# Substitutions in a nanobody against a DUF427 domain-containing protein

The site on this DUF427 domain-containing protein mixes aliphatic side chains and a tryptophan with a histidine and a glutamate, spread over strand and loop segments. The chemical problem for a binder, here a nanobody, is to cover an uneven, oily surface while accommodating the polar groups beside it. All structures and binding effects described here are computed predictions, not measurements.

Target sequence: MKAIWNNQIVAESANTIIIENNHYFPPESINPTYFKDSDTTSTCHWKGTANYKTIVVDGVANEDAAWYYANPSALAKGIAGYYAFWKGVKIES

Starting nanobody sequence: QLQLVESGGGLVQAGGSMRLSCAASRNIVNYITGWHRQAPGKQRELVAKILYGLTLYADSVKGRFTISRDNTKNTVYLQMNSLKVEDTAVYYCAAEDIFTPEEYWGQGTQVTVSS

This is the structural model for those sequences.
Amino acid sequence: MKAIWNNQIVAESANTIIIENNHYFPPESINPTYFKDSDTTSTCHWKGTANYKTIVVDGVANEDAAWYYANPSALAKGIAGYYAFWKGVKIES
Amino acid sequence: QLQLVESGGGLVQAGGSMRLSCAASRNIVNYITGWHRQAPGKQRELVAKILYGLTLYADSVKGRFTISRDNTKNTVYLQMNSLKVEDTAVYYCAAEDIFTPEEYWGQGTQVTVSS
């Protein structure tokens, strides 16, 4: 699976986990040079608090386009630190 | 209403194996499903639960018990290996809807481990 923003691969893995129709990419599969910190959070009632990252590729920013669970619920600990994408980030095989 | 029916309990010698089944009356894809147990005089405790292939086990059963789910059969399984006398309890199937605060419980099946 590949996550693509502004014609660049920002994450690539054969080992994504699909949860609620989202591909969760292992933390080692991202290109960290494209990811910027964000203060945005949200809460999922069964996974816990999600943190967000902004994706920037060649100066083109997609604010809060990635989310991850740094400290998920005990049930969701298998995706701790995995990245999922939205807001026009393309997911393709 | 979601109905849960346990089967597979009984008497087993220590070191033995047993498989519990829980049949659900409808689709359980979006339910946290699992097993709890209650020994005489003790509080009910979580044994294992599963959602979307994610699993959680009580420390006392890790490496010995395996939870699995077949969504096409609406059935949750608990494979119990290397059974100990301390595993003697009534085992309850449980389901929790991830979208609402509703819990469903089976009537329980007795597991007795003899030394």

Numbering runs sequentially along each chain, without an antibody scheme. Each mutant is made from, and compared with, the baseline, meaning the best design so far.

## p.Leu54Gly

The nanobody's Leu54, in the CDR2 loop, rests against target Ile19, Trp46, Leu75 and Ala76. The predicted affinity of the p.Leu54Gly mutant, set against the baseline, comes out far behind. The model finds no reliable placement for this nanobody. Glycine probably leaves a gap where leucine bridges the target's strand and loops.

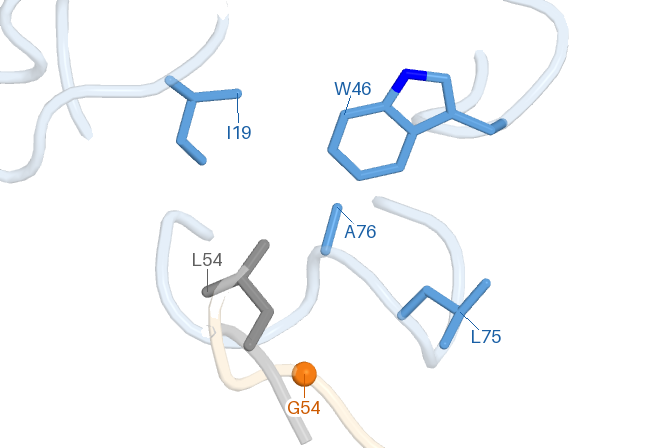
The p.Leu54Gly site, with the old side chain gray, the new residue orange, and target Ile19, Trp46, Leu75 and Ala76 blue. The close-ups each come from a single predicted structure, whose polar contacts are dashed; only those that persist from model to model count as bonds in the text.

## p.Leu54Gln

Glutamine puts a polar amide in place of the same leucine and its hydrophobic contacts. The model estimates that p.Leu54Gln diminishes binding. The complex is too uncertain to read contacts from, but an amide is generally costly to bury without hydrogen-bond partners.

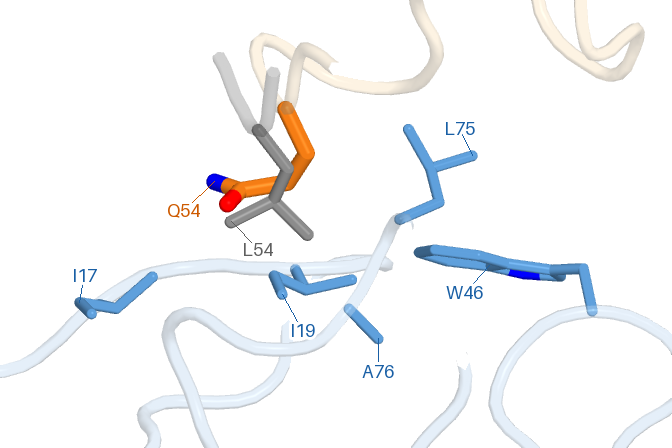
The p.Leu54Gln substitution with target Ile17, Ile19, Trp46, Leu75 and Ala76.

## p.Ile98Phe

In CDR3, Ile98 lies against target Trp46 and makes a backbone hydrogen bond to target His45. For p.Ile98Phe, the predicted call is greatly reduced binding. No dependable binding geometry emerges. The larger, rigid ring may not fit where the backbone must approach so closely, and Ile98 stays.

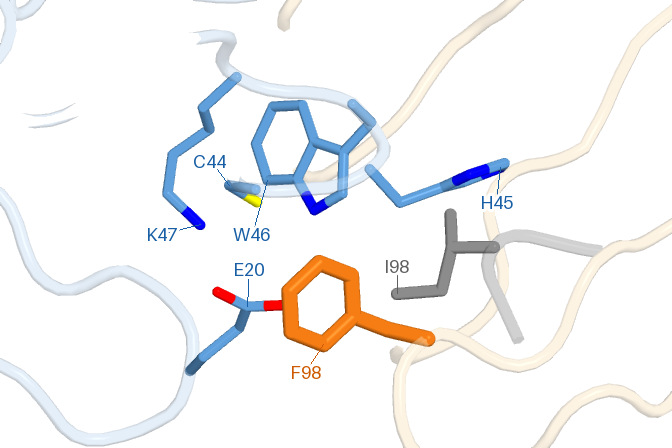
The p.Ile98Phe substitution with target Glu20, Cys44, His45, Trp46 and Lys47.

## p.Pro101Met

Pro101, also in CDR3, has no consistent contact with the target. The model's output for p.Pro101Met is improved binding, and Met101 joins the baseline. Methionine reaches target His45; elsewhere, nanobody Leu54 gains target Gly78 and nanobody Leu51 loses target Leu75. The longer side chain plausibly extends the interface, although releasing proline's backbone constraint may also contribute.

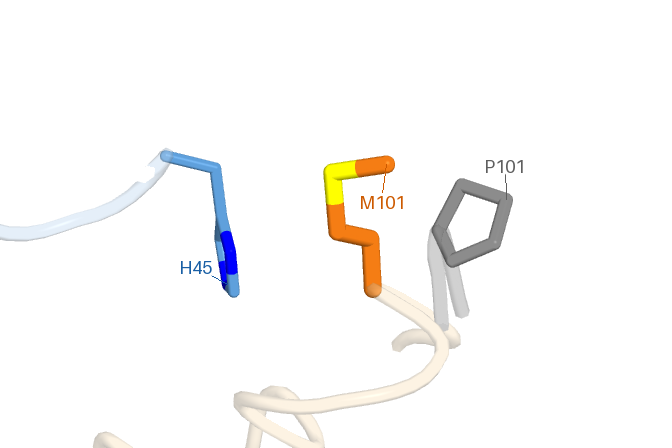
The p.Pro101Met substitution beside target His45.

## p.Gly53Val

Gly53 in CDR2 likewise has no lasting target contact. Following p.Gly53Val, predicted binding is enhanced, and Val53 is carried forward. Valine only grazes target Ile17, while nanobody Tyr52 loses target Trp46 and nanobody Leu54 loses target Gly78. These contacts hardly explain the gain. One possibility is that valine, branched at its beta carbon, stiffens the loop.

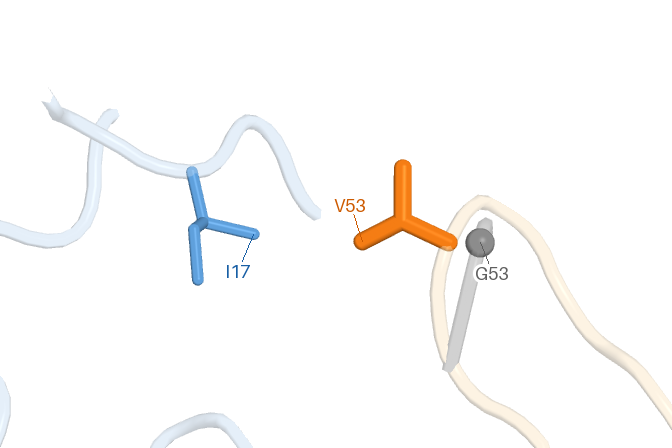
The p.Gly53Val substitution beside target Ile17.

## p.Leu54Phe

This substitution offers an aromatic ring to Leu54's target partners, Ile19, Trp46, Leu75 and Ala76. The mutant's modelled affinity falls far behind the baseline's. Phenylalanine trades target Ala76 for Ile79, and nanobody Leu51 and Tyr52 regain target Leu75 and Trp46, respectively. Added contacts need not mean a better fit: the ring may simply be too bulky.

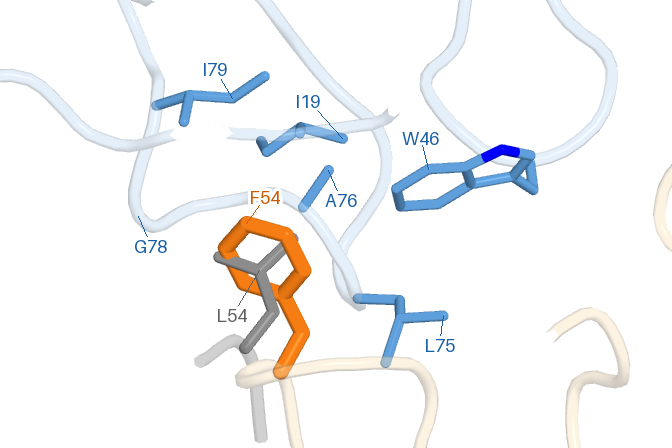
The p.Leu54Phe substitution among target Ile19, Trp46, Leu75, Ala76, Gly78 and Ile79.

## p.Leu54Val

Valine presents a shorter aliphatic side chain to the same hydrophobic patch. The model estimates that p.Leu54Val sharply diminishes binding, and it cannot settle on a bound arrangement. Valine probably lacks the reach. Taken together, the substitutions here suggest that length and shape matter alongside hydrophobicity, since glutamine, with roughly leucine's reach, costs least.

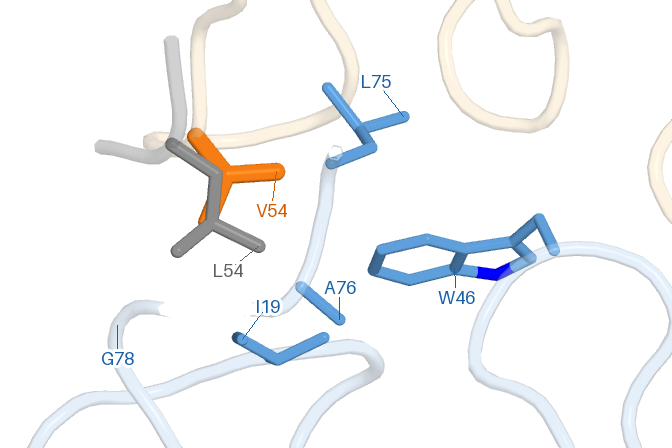
The p.Leu54Val substitution among target Ile19, Trp46, Leu75, Ala76 and Gly78.

## p.Met101Glu

Met101 leans on target His45, and glutamate brings a negative charge at similar length. The prediction for p.Met101Glu is essentially no effect on binding, so methionine stays. Glutamate also lies against His45, suggesting that reach matters more here than methionine's particular chemistry.

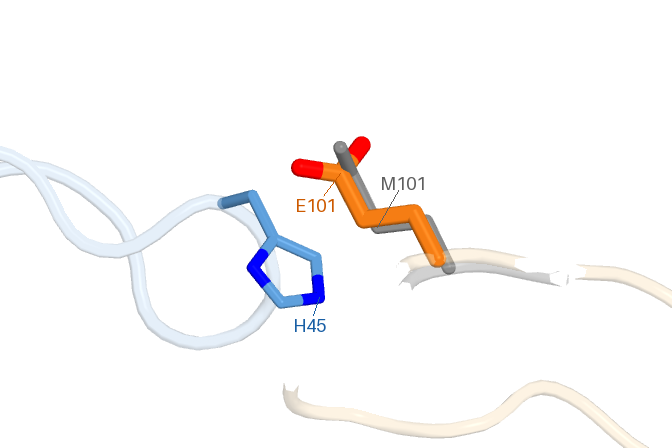
The p.Met101Glu substitution beside target His45.

## p.Phe99Glu

Phe99 in CDR3 only brushes target Glu20. For p.Phe99Glu, the model returns roughly unaltered binding, and the baseline stands. The new glutamate has no persistent target contact, while nanobody Tyr52 regains target Trp46. Tolerance of so different a side chain suggests that position 99 is peripheral.

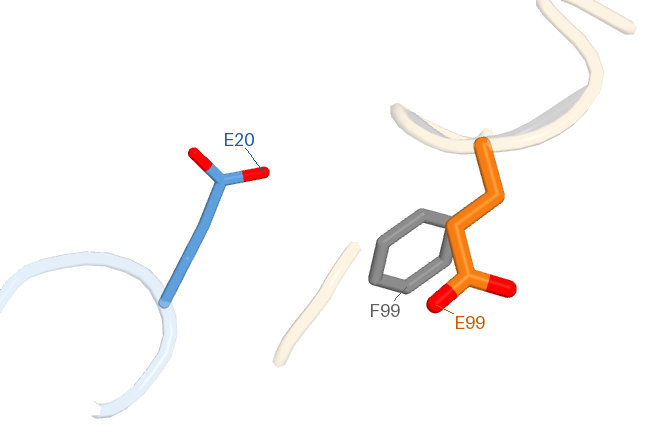
The p.Phe99Glu substitution with target Glu20.

## p.Thr55Asn

Thr55 in CDR2 makes glancing contact with target Leu75. Following p.Thr55Asn, computed binding is about the same, and threonine is retained. Asparagine skims Leu75 just as lightly, so neither small polar side chain appears to contribute much to the interface.

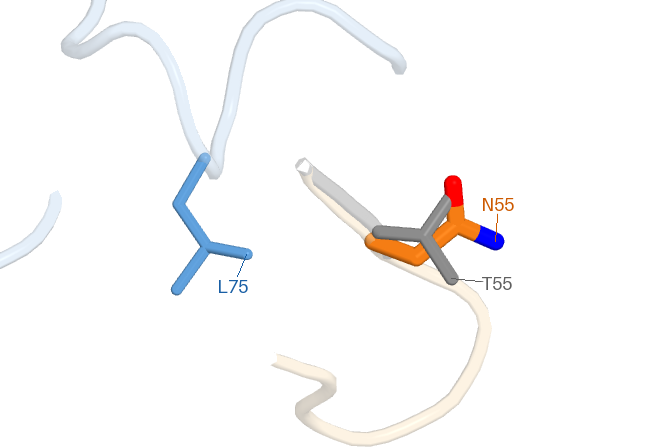
The p.Thr55Asn substitution beside target Leu75.

## p.Val53Leu

Val53 sits just within reach of target Ile17, and leucine is one carbon larger. The predicted affinity of p.Val53Leu comes out behind the baseline. Leucine holds no steady target contact, although nanobody Tyr52 recovers target Trp46. This fits the idea that valine's compact, beta-branched shape helps set the loop, without proving it.

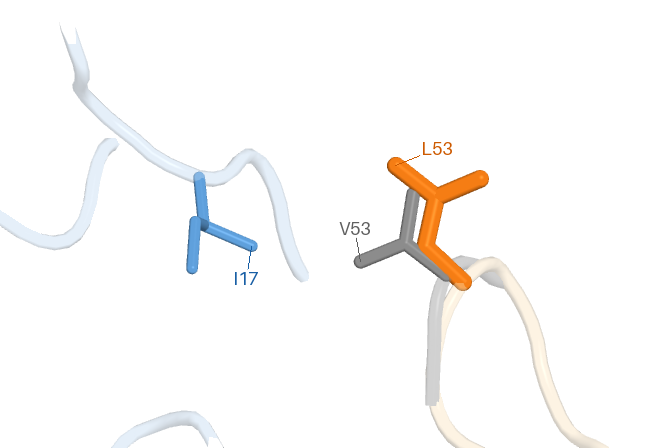
The p.Val53Leu substitution with target Ile17.

## p.Leu56Gly

Leu56 in CDR2 covers target Ala74 and Leu75. The model estimates that p.Leu56Gly greatly diminishes binding. Glycine keeps only a faint contact with Leu75. The likely cost is lost hydrophobic cover over this target loop, perhaps compounded by a looser nanobody backbone.

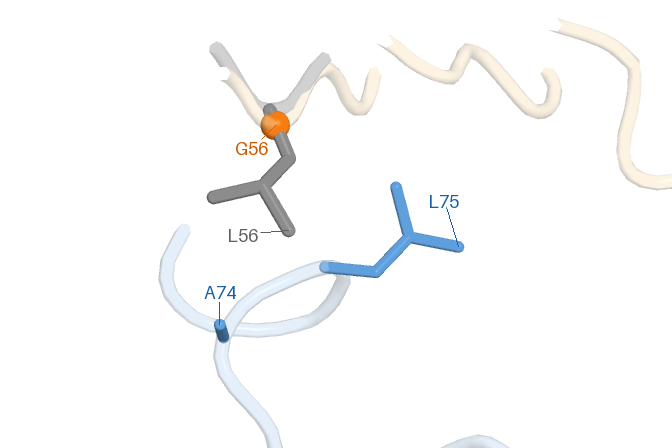
The p.Leu56Gly substitution with target Ala74 and Leu75.

## p.Met101Asp

Aspartate puts a short acidic side chain where Met101 meets target His45. The predicted call for p.Met101Asp is much weaker binding. Aspartate still touches His45 and even hydrogen-bonds to it, so the contacts alone do not explain the loss. Because glutamate is tolerated, charge by itself is an unlikely cause. The shorter chain may hold its carboxylate where shedding water costs more than the bond repays.

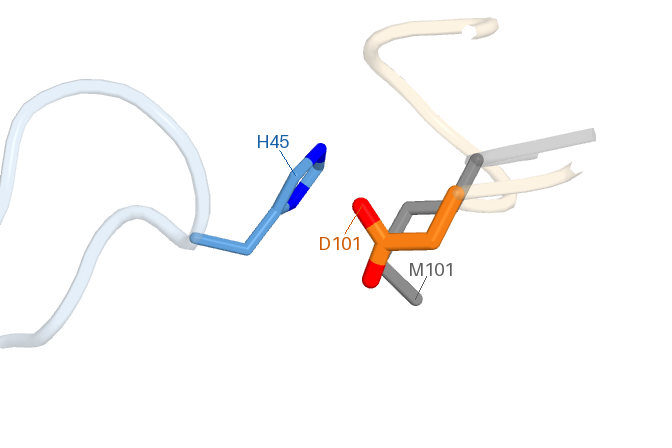
The p.Met101Asp substitution beside target His45.

## p.Tyr52Leu

In the baseline, Tyr52 of CDR2 lies across target Ile19 and Glu20. The model's output for p.Tyr52Leu is severely impaired binding. Leucine keeps Ile19 but loses Glu20. A broad ring with a polar hydroxyl probably suits this boundary between oily and charged surface better than a purely aliphatic group.

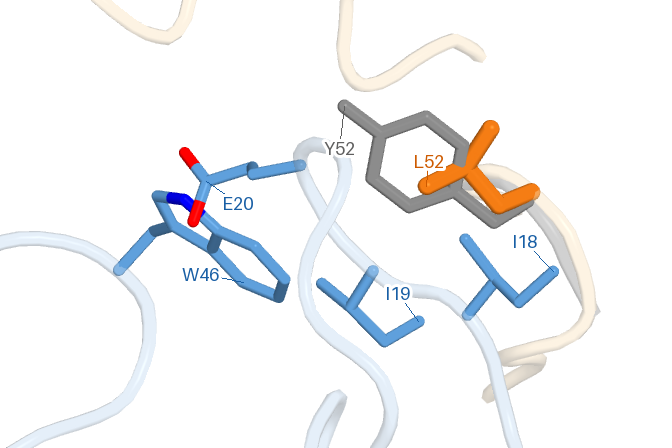
The p.Tyr52Leu substitution with target Ile18, Ile19, Glu20 and Trp46.

## p.Tyr52Gly

Glycine removes the ring that spans target Ile19 and Glu20 altogether. Following p.Tyr52Gly, predicted binding is reduced, and tyrosine stays. Position 52 no longer engages the target consistently. The penalty is smaller than leucine's, so lost contact cannot be the whole story; an ill-fitting side chain may cost more than none.

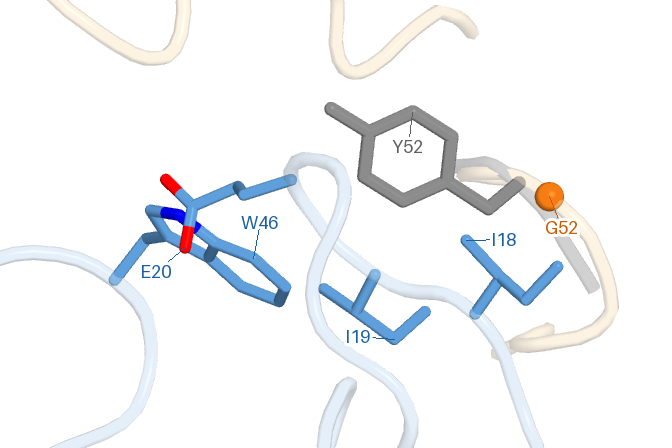
The p.Tyr52Gly substitution with target Ile18, Ile19, Glu20 and Trp46.

## p.Leu51Val

Leu51 in CDR2 contacts target Trp46, and valine shortens it. The predicted affinity of p.Leu51Val comes out ahead, and this mutant becomes the baseline. Valine touches both Trp46 and Leu75 on the target, while nanobody Tyr52 regains target Trp46 and nanobody Leu54 regains target Gly78. The smaller residue may let the whole loop sit closer.

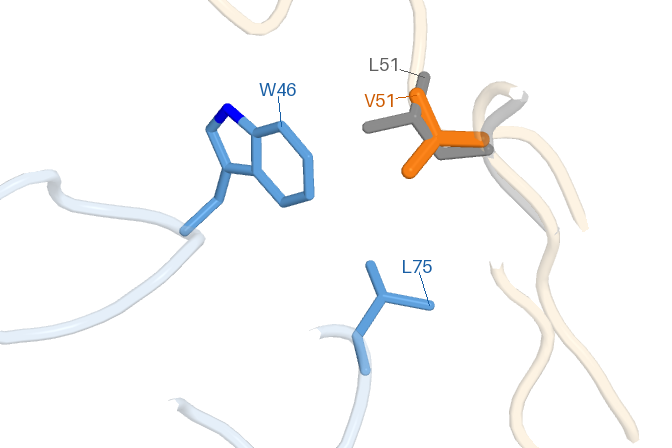
The p.Leu51Val substitution with target Trp46 and Leu75.

## p.Ile98Val

Ile98 now rests on target Glu20 and Trp46, keeping its backbone hydrogen bond to target His45. The model estimates that p.Ile98Val leaves binding about unchanged, so isoleucine remains. Valine preserves all these interactions, suggesting that isoleucine's extra carbon is dispensable.

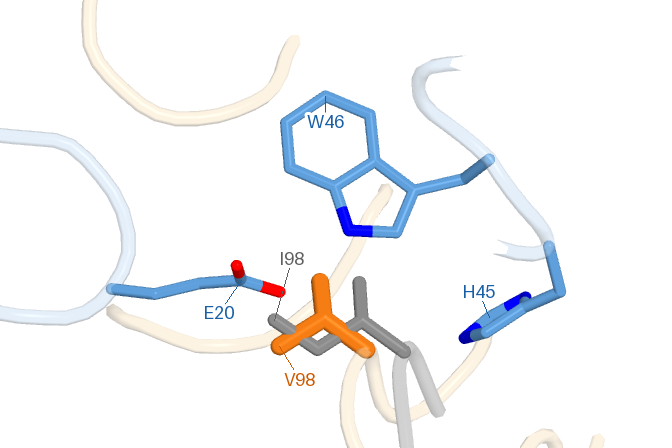
The p.Ile98Val substitution with target Glu20, His45 and Trp46.

## The combined design

The best design carries p.Leu51Val, p.Gly53Val and p.Pro101Met. Its predicted binding is far better than that of the starting nanobody, and its interface is modelled with confidence.

Final sequence: QLQLVESGGGLVQAGGSMRLSCAASRNIVNYITGWHRQAPGKQRELVAKIVYVLTLYADSVKGRFTISRDNTKNTVYLQMNSLKVEDTAVYYCAAEDIFTMEEYWGQGTQVTVSS

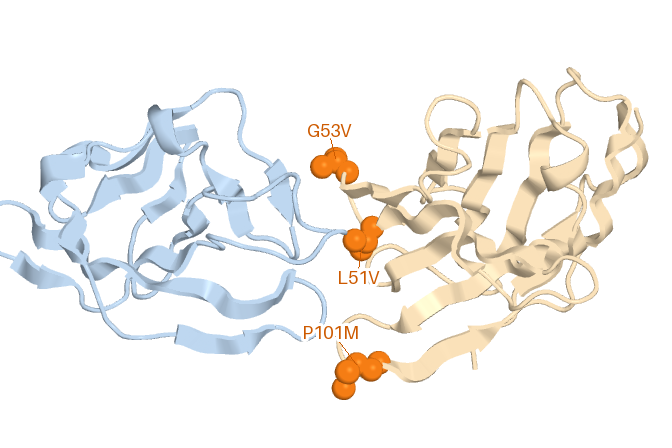
The whole final complex, with the target pale blue, the nanobody pale orange, and the side chains changed by p.Leu51Val, p.Gly53Val and p.Pro101Met as orange spheres.

## What this target wants from a binder

The predictions favor closely fitted hydrophobic cover over target Ile19, Trp46 and Leu75, supplied mainly by CDR2. Nanobody position 54 prefers leucine to every alternative tried, and Leu56 extends the cover to target Ala74. Position 52 favors tyrosine, which in the final model also hydrogen-bonds to the backbone of target Glu20. Compact valines suit positions 51 and 53. Nanobody Ile32 and Lys49 also contact target Leu75, but their importance is untested.

In CDR3, the predictions favor isoleucine or valine at position 98, against target Trp46 and with the backbone hydrogen bond to target His45 intact. Position 101 is best served by a long, flexible side chain, methionine or glutamate, that reaches the same histidine. Positions 55 and 99 appear more forgiving, on the evidence of a single substitution each.

The predictions argue against phenylalanine at 54 or 98, smaller or polar residues at 54, leucine at 52 or 53, glycine at 52 or 56, and aspartate at 101. At this site they favor a side chain of fitting length and shape over one that merely adds a contact or a hydrogen bond.